# A nanobody at the surface of PqqC

The starting design was a 122-residue nanobody set against bacterial PqqC, a protein of pyrroloquinoline quinone biosynthesis.

Target sequence: MANTELLARIDAAIAEKSLLKHPFYQGWQAGKLSREALQLYAAQYYRHVEAFPKHLRVLAARTEGPLQGLIRENLAEEENLEGSHPKLWRDFAAAVGVGEDDITCCPALPGTQAVVQTFREICGDRPVAEAVAALYAYEAQVPEIATTKIDGLKNFYGVTQSEGLAYFTVHEEADKAHRAAWRGWLEEHADGNEEEILATTNEVLDALWGALDAVHCEKQEVRM

Starting nanobody: EVQLQASGGGFVQPGGSLRLSCAASGSTFNVFVIGWFRQAPGKEREFVSAILTFGSDISYYADSVKGRFTISRDNSKNTVYLQMNSLRAEDTATYYCAPVLPNKRASEYDYWGQGTQVTVSS

Here is the predicted structure of the unmutated complex.
Amino acid sequence: MANTELLARIDAAIAEKSLLKHPFYQGWQAGKLSREALQLYAAQYYRHVEAFPKHLRVLAARTEGPLQGLIRENLAEEENLEGSHPKLWRDFAAAVGVGEDDITCCPALPGTQAVVQTFREICGDRPVAEAVAALYAYEAQVPEIATTKIDGLKNFYGVTQSEGLAYFTVHEEADKAHRAAWRGWLEEHADGNEEEILATTNEVLDALWGALDAVHCEKQEVRM
Amino acid sequence: EVQLQASGGGFVQPGGSLRLSCAASGSTFNVFVIGWFRQAPGKEREFVSAILTFGSDISYYADSVKGRFTISRDNSKNTVYLQMNSLRAEDTATYYCAPVLPNKRASEYDYWGQGTQVTVSS
Repeated sequence: MANTELLARIDAAIAEKSLLKHPFYQGWQAGKLSREALQLYAAQYYRHVEAFPKHLRVLAARTEGPLQGLIRENLAEEENLEGSHPKLWRDFAAAVGVGEDDITCCPALPGTQAVVQTFREICGDRPVAEAVAALYAYEAQVPEIATTKIDGLKNFYGVTQSEGLAYFTVHEEADKAHRAAWRGWLEEHADGNEEEILATTNEVLDALWGALDAVHCEKQEVRM
Repeated sequence: EVQLQASGGGFVQPGGSLRLSCAASGSTFNVFVIGWFRQAPGKEREFVSAILTFGSDISYYADSVKGRFTISRDNSKNTVYLQMNSLRAEDTATYYCAPVLPNKRASEYDYWGQGTQVTVSS
């Protein structure tokens, strides 16, 4: 009945593979990330940002009742705020010197493609409990990541105006509610194979890390 | 490398109480969720309770102990506590504390520290 051990294991996986432990975010937090790496990230990660509402829409279409309601509330926030979330990301990108043409002309790195494809497959094709666990694993981390990004942008990268920060400001607050909703659903309603749920959780965490690896490795020189 | 030491077990009559302690020494850098587990003779180890070591006081309880056991932490002492109330004979087991491992159920752990015996008997 209660999925309490499963939640403890999911939370342990998230903590073990916390995105804030990635060298990319450690550099962001310390002001050590080059402007070129920040710009590449803005251009590449847009693909994840743009796709996320589409993943939610596909998942909502496969669900009903209270869960569908939770997904639709998340989706409505992604699409119905003053300035959609992809538009808010483009405002951030512009604030760090990445214009619309730079985003659209830059080919996706394999790690960027992989994270988009991973969420698409999970939300479209996997059992619902795995999809909710994957959304939880990502969104549970977002409030703290958003705070870190805002602080770094203000302290080290000269982004101080609200327009360039709005994407992160919105997510800093909104995703607290989203993670609570996903956690509550998993505790009460997650069913199916716990090992597959944890494997999917780890798959999404690895894909998110891989997207950061791609951006981080692309801008480092390899010494032989 | 972290070492977790369970203590505070003993003999108690049904309905009684005990408080177990899990003291951490060494590096706790990679220990984010600490769990209590138990193993009765002839049975597999099972999950009892867990707590996050940071941030909010989020805790987890197996159904068999919910309402009777309370987990808490004192980060200034690097210690996690399990307050066990309304103890029953079926709570008799060796109790262990360990990090919660994402990829293993309680029955699958390869290594345990020294446990503490809890015996509930008339």

The binder lay along the target's first helix. Its framework residue Tyr60 hydrogen-bonded to target Asp11, while Val100 and Pro102 in its CDR3 loop covered target Ala8, Arg9, Ala12 and Ala13. Numbering is sequential along each chain and follows no antibody scheme.

All structures and binding outcomes here were computed, not measured. Each round made substitutions in the best binder so far, the incumbent.

## CDR3 and CDR2 along the first helix

Round 1 changed valine 100, which rested on target Ala8, Arg9 and Ala12, to glutamate. Against the incumbent, it was predicted to lose heavily on binding. No reliable pose emerged, but burying a charge against two alanines was probably costly.

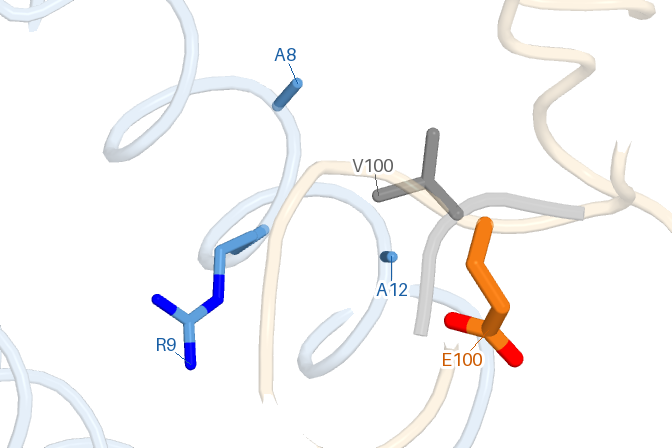
Valine 100 to glutamate, overlaid on the earlier pose near target Ala8, Arg9 and Ala12, with the old side chain gray, the new orange and the target blue. These views use one predicted model apiece and draw its polar contacts as dashes; only those that persist from model to model count as bonds in the text.

Round 2 changed leucine 52 to lysine and lysine 104 to tryptophan. Leu52 had grazed target Asp11, and Lys104 had made a backbone hydrogen bond to target Arg9. The prediction classed the pair as strongly affinity-reducing. The binder could not be placed with confidence, and this round alone could not apportion blame.

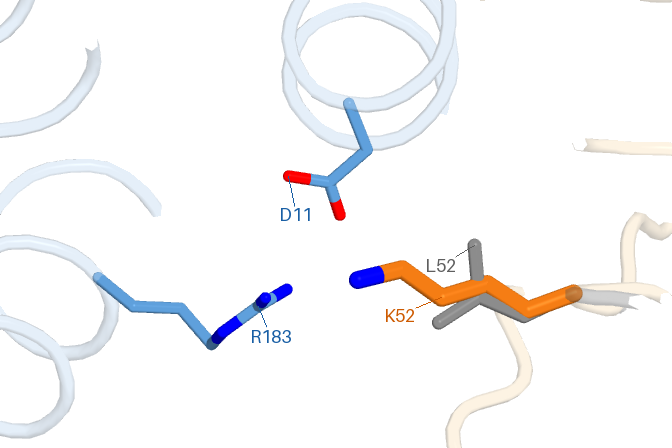
Leucine 52 to lysine in the double variant, overlaid on the earlier pose near target Asp11 and Arg183.

Round 3 tested leucine 52 to lysine alone, beside target Asp11. As a result, much predicted affinity was lost. The pose was again uncertain; perhaps lysine was too long to fit, or was repelled by target Arg183.

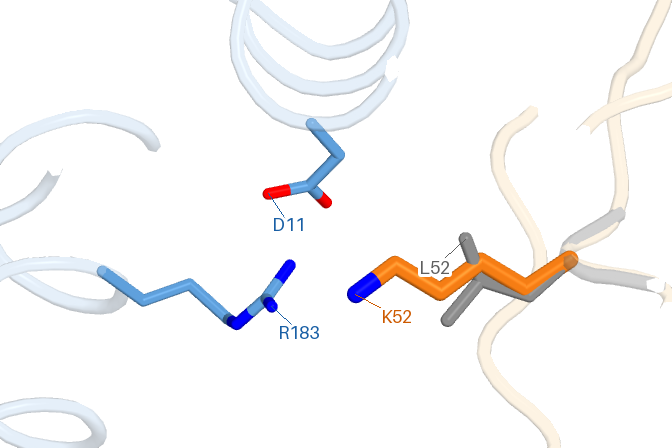
Leucine 52 to lysine alone, overlaid on the earlier pose near target Asp11 and Arg183.

Round 4 isolated lysine 104 to tryptophan, at the backbone bond to target Arg9. Once it was made, the binder was expected to grip far more loosely. Tryptophan lay against target Glu5 and Arg9 and hydrogen-bonded to Glu5, which also gained a salt bridge from binder Arg105. Losing the backbone bond may have outweighed these additions.

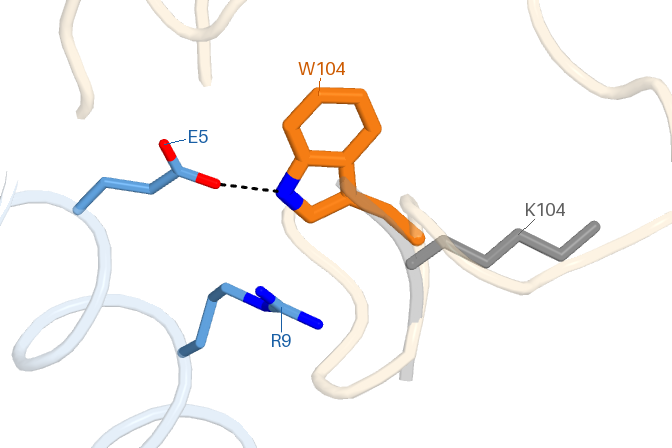
Lysine 104 to tryptophan, with target Glu5 and Arg9.

## CDR2 and the neighboring helices

Round 5 changed glycine 55, which had no steady contact, to phenylalanine, and isoleucine 58, which brushed target Arg183, to tyrosine. Against the starting design, the pair won on predicted binding and was carried forward. Phe55 packed against target Ala140, Glu144 and Arg179, and Tyr58 against target Arg183. Burying more surface plausibly helped, though neither substitution was tested alone.

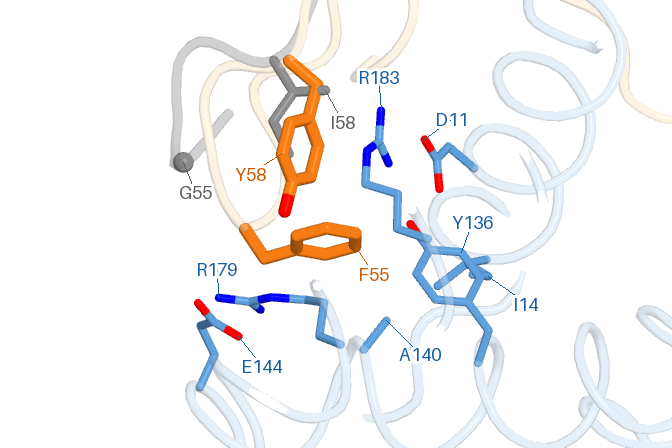
Glycine 55 to phenylalanine and isoleucine 58 to tyrosine, with the old binder overlaid on the new pose near target Ala140, Glu144, Arg179 and Arg183.

## Loop contacts across the site

Round 6 changed asparagine 103, then only skimming target Arg9 and Glu195, to glycine. The variant was classed as neutral for computed affinity and was not kept. Glycine still grazed target Arg9, and the side chain had apparently contributed little.

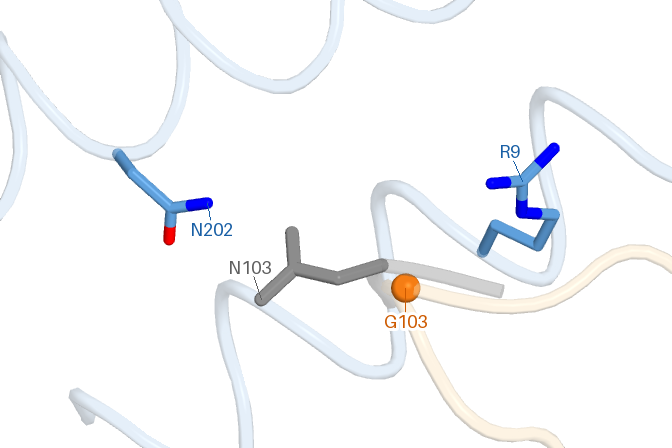
Asparagine 103 to glycine, with target Arg9 and Asn202.

Round 7 changed leucine 101 to isoleucine and proline 102 to leucine. Leu101 had scarcely met target Arg9, whereas Pro102 made a backbone hydrogen bond to it and covered target Ala12 and Ala13. Predicted affinity fell steeply as a result. No dependable pose remained. Proline's ring may have held the loop in shape, but the two effects were not separated.

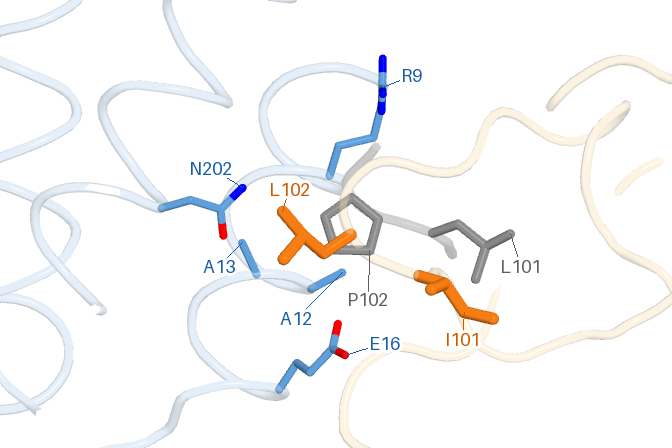
Leucine 101 to isoleucine and proline 102 to leucine, with target Arg9, Ala12 and Ala13.

Round 8 changed valine 33, on target Asp11 and Ala12, to isoleucine, and phenylalanine 55, on target Ala140, Glu144 and Arg179, also to isoleucine. With both made, the modelled grip was about the same, and the incumbent stayed. Ile33 met target Ala8 and Ala12, and Ile55 met target Ala140, Gln141 and Glu144. One set of nonpolar contacts seemingly replaced another.

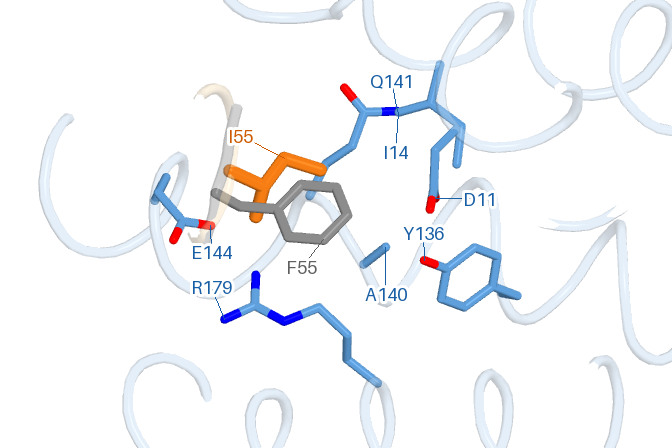
Phenylalanine 55 to isoleucine, with target Ala140, Gln141 and Glu144.

Round 9 changed valine 100, on target Ala8, Arg9 and Ala12, to phenylalanine, and arginine 105, near the like charge of target Arg9, to glycine. Against the incumbent, the pair was predicted to lose by a wide margin. Phe100 traded target Ala12 for Glu5, and Gly105 hardly reached the target. Backbone hydrogen bonds from binder Pro102 and Ala106 to target Arg9 and Glu5 disappeared, suggesting a displaced loop.

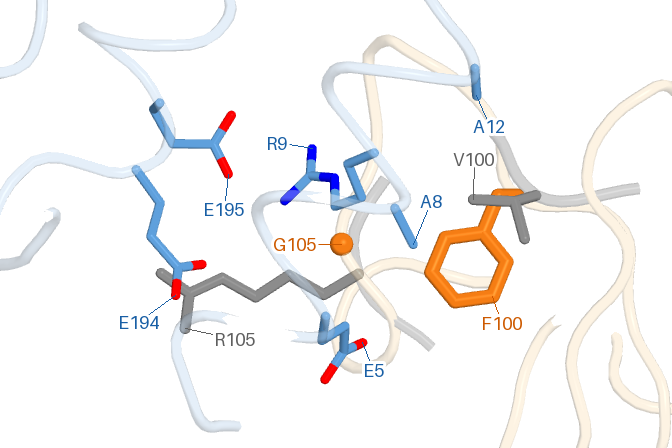
Valine 100 to phenylalanine and arginine 105 to glycine, with target Glu5, Ala8, Arg9 and Ala12.

## CDR2 around target Asp11

Round 10 changed phenylalanines 54 and 55 to tryptophan. The first had touched target Ser18, and the second target Ala140, Glu144 and Arg179. The prediction was affinity-neutral, so the incumbent stood. Trp54 added target Ala15, and Trp55 added target Asp11 and Ile14, but phenylalanine apparently supplied enough bulk already.

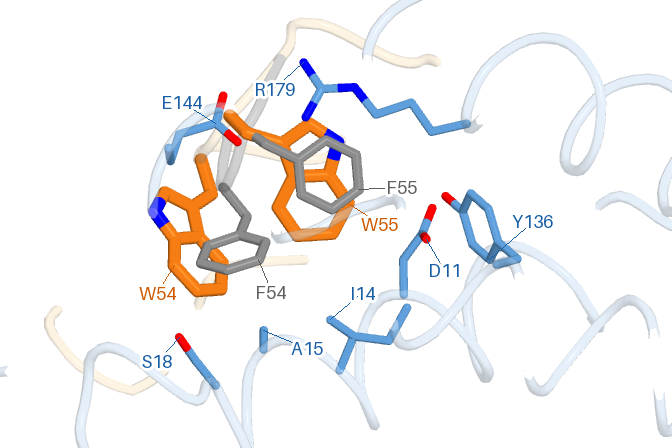
Phenylalanines 54 and 55 to tryptophan, with target Ile14, Ala15, Ser18, Glu144 and Arg179.

Round 11 changed leucine 52, by now pressed against target Asp11, to asparagine. As a result, predicted affinity was gained, and this variant became the incumbent. Asn52 hydrogen-bonded to target Asp11. A short, neutral donor probably suited that carboxylate better than greasy leucine or long, charged lysine.

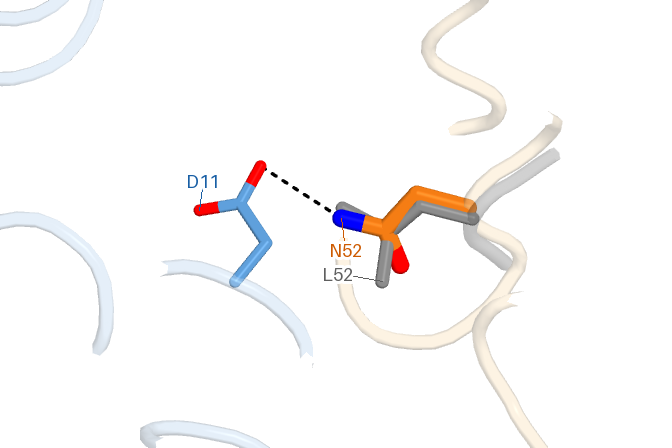
Leucine 52 to asparagine, with target Asp11.

## The center and flanks of the interface

Round 12 changed valine 100 to phenylalanine and lysine 104 to glycine. Valine had covered target Ala8, Arg9 and Ala12, and lysine had held its backbone bond to target Arg9. Once both were made, the expected grip was far looser. Phe100 again shifted from target Ala12 to Glu5, Gly104 lacked the bond, and some framework packing vanished. The bulky ring, shared with round 9, was a suspect but was never isolated.

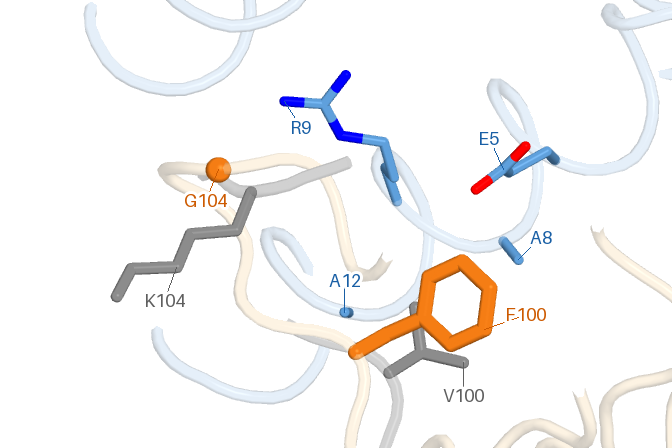
Valine 100 to phenylalanine and lysine 104 to glycine, with target Glu5, Ala8, Arg9 and Ala12.

Round 13 changed asparagine 103, which in this incumbent hydrogen-bonded to target Asn202, to tyrosine. It tied with the incumbent on predicted binding and was set aside. Tyrosine kept the bond and leaned on target Leu198 and Asn202, packing that seemed to be worth little.

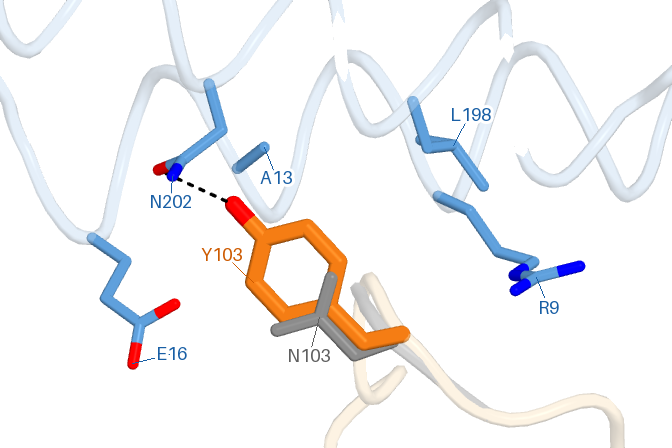
Asparagine 103 to tyrosine, with target Leu198 and Asn202.

Round 14 changed phenylalanine 55, then on target Ile14, Ala140 and Arg179, to serine, and arginine 105 to leucine. Arg105 had formed salt bridges with target Glu194 and Glu195, despite lying near target Arg9. The computed verdict was affinity-reducing. Both new residues made only glancing contact, and binder Ala106 lost its backbone bond. Lost packing, lost charge pairing or both could have been responsible.

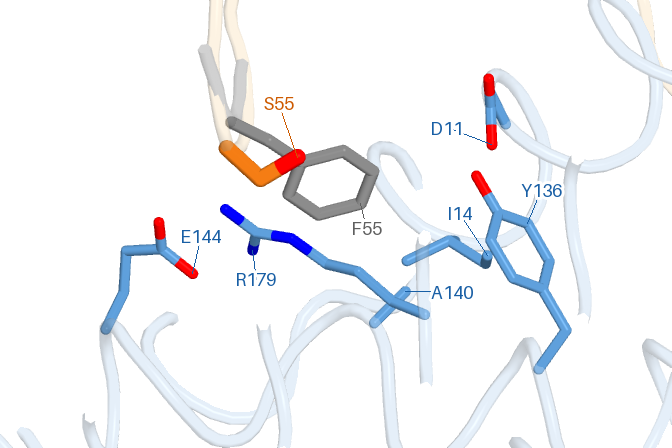
Phenylalanine 55 to serine, with target Ile14, Ala140, Glu144 and Arg179.

Round 15 changed phenylalanine 54, on target Ala15 and Ser18, to methionine, and alanine 106, backbone-bonded to target Glu5, to phenylalanine. Predicted affinity was lost as a result. Met54 met target Ile14 and Ala15, while Phe106 kept the bond and lay against target Glu5. However, binder Phe47 and Tyr60 lost packing on the first helix, so the new contacts may have come at the framework's expense.

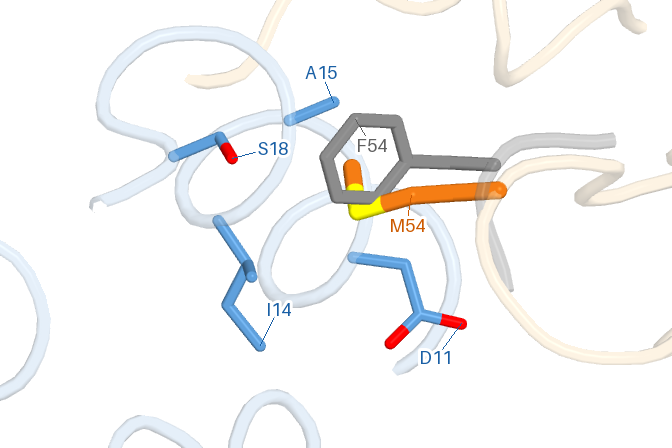
Phenylalanine 54 to methionine, with target Ile14, Ala15 and Ser18.

Round 16 changed tyrosine 58, on target Arg183, to threonine, and asparagine 103, bonded to target Asn202, to glycine. With both made, the binder was expected to grip more tightly, and it became the incumbent. Thr58 still met target Arg183, Gly103 gave up the bond, and binder Asn52 gained packing on target Asp11. Glycine's tie in round 6 hinted that the smaller residue at 58 mattered, although that test had used a different incumbent.

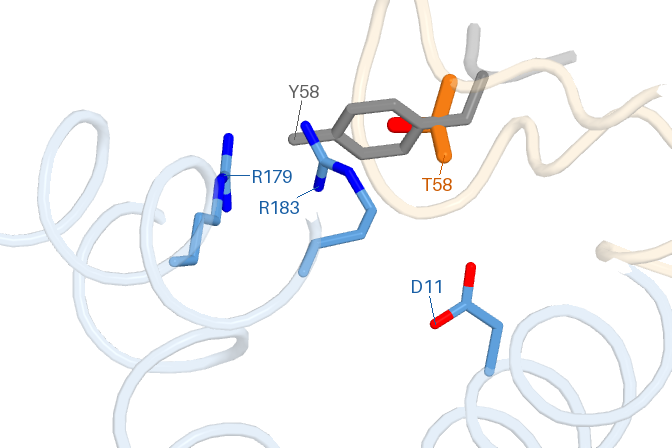
Tyrosine 58 to threonine, with target Asp11, Arg179 and Arg183.

Round 17 changed threonine 28, which had no lasting contact, to isoleucine, and lysine 104, backbone-bonded to target Arg9, to glutamine. Against the incumbent, the prediction was a tie, and neither was kept. Ile28 stayed out of the interface and Gln104 preserved the bond, suggesting that lysine's charge was dispensable.

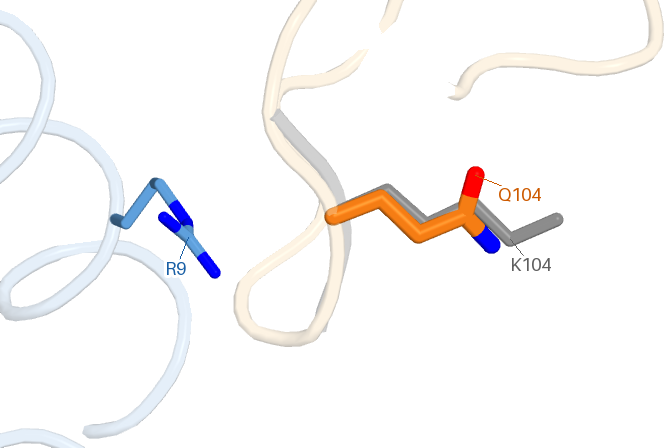
Lysine 104 to glutamine, with target Arg9.

## The whole interface

The best design came from round 16 and was predicted to bind far better than the start, with a confidently modelled interface. It carried leucine 52 to asparagine, glycine 55 to phenylalanine, isoleucine 58 to threonine and asparagine 103 to glycine.

Final nanobody: EVQLQASGGGFVQPGGSLRLSCAASGSTFNVFVIGWFRQAPGKEREFVSAINTFFSDTSYYADSVKGRFTISRDNSKNTVYLQMNSLRAEDTATYYCAPVLPGKRASEYDYWGQGTQVTVSS

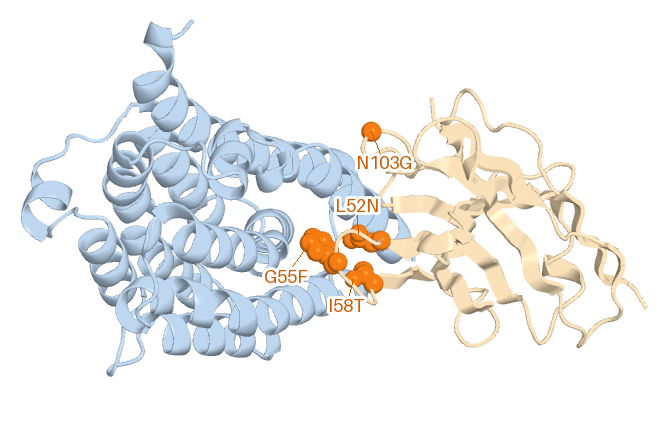
The final complex, with the target pale blue, the binder pale orange and the side chains that differ from the start as orange spheres.

Along the target's first helix, the predictions favored compact, nonpolar Val100 and Pro102 on the binder, supported by framework Phe47 and Tyr60. They also favored keeping the backbone bonds from binder positions 102 and 104 to target Arg9, and from 106 to target Glu5. Binder position 103 was permissive, while Arg105, near target Glu194 and Glu195, seemed worth keeping, though it was only replaced in paired substitutions.

In the binder's CDR2, they favored a short, neutral hydrogen-bond donor at 52 facing target Asp11, a sizable hydrophobic residue at 55 over target Ala140, and tentatively threonine at 58 beside target Arg183. They argued against lysine at 52, glutamate and probably phenylalanine at 100, tryptophan at 104, and added bulk that cost backbone bonds or framework packing.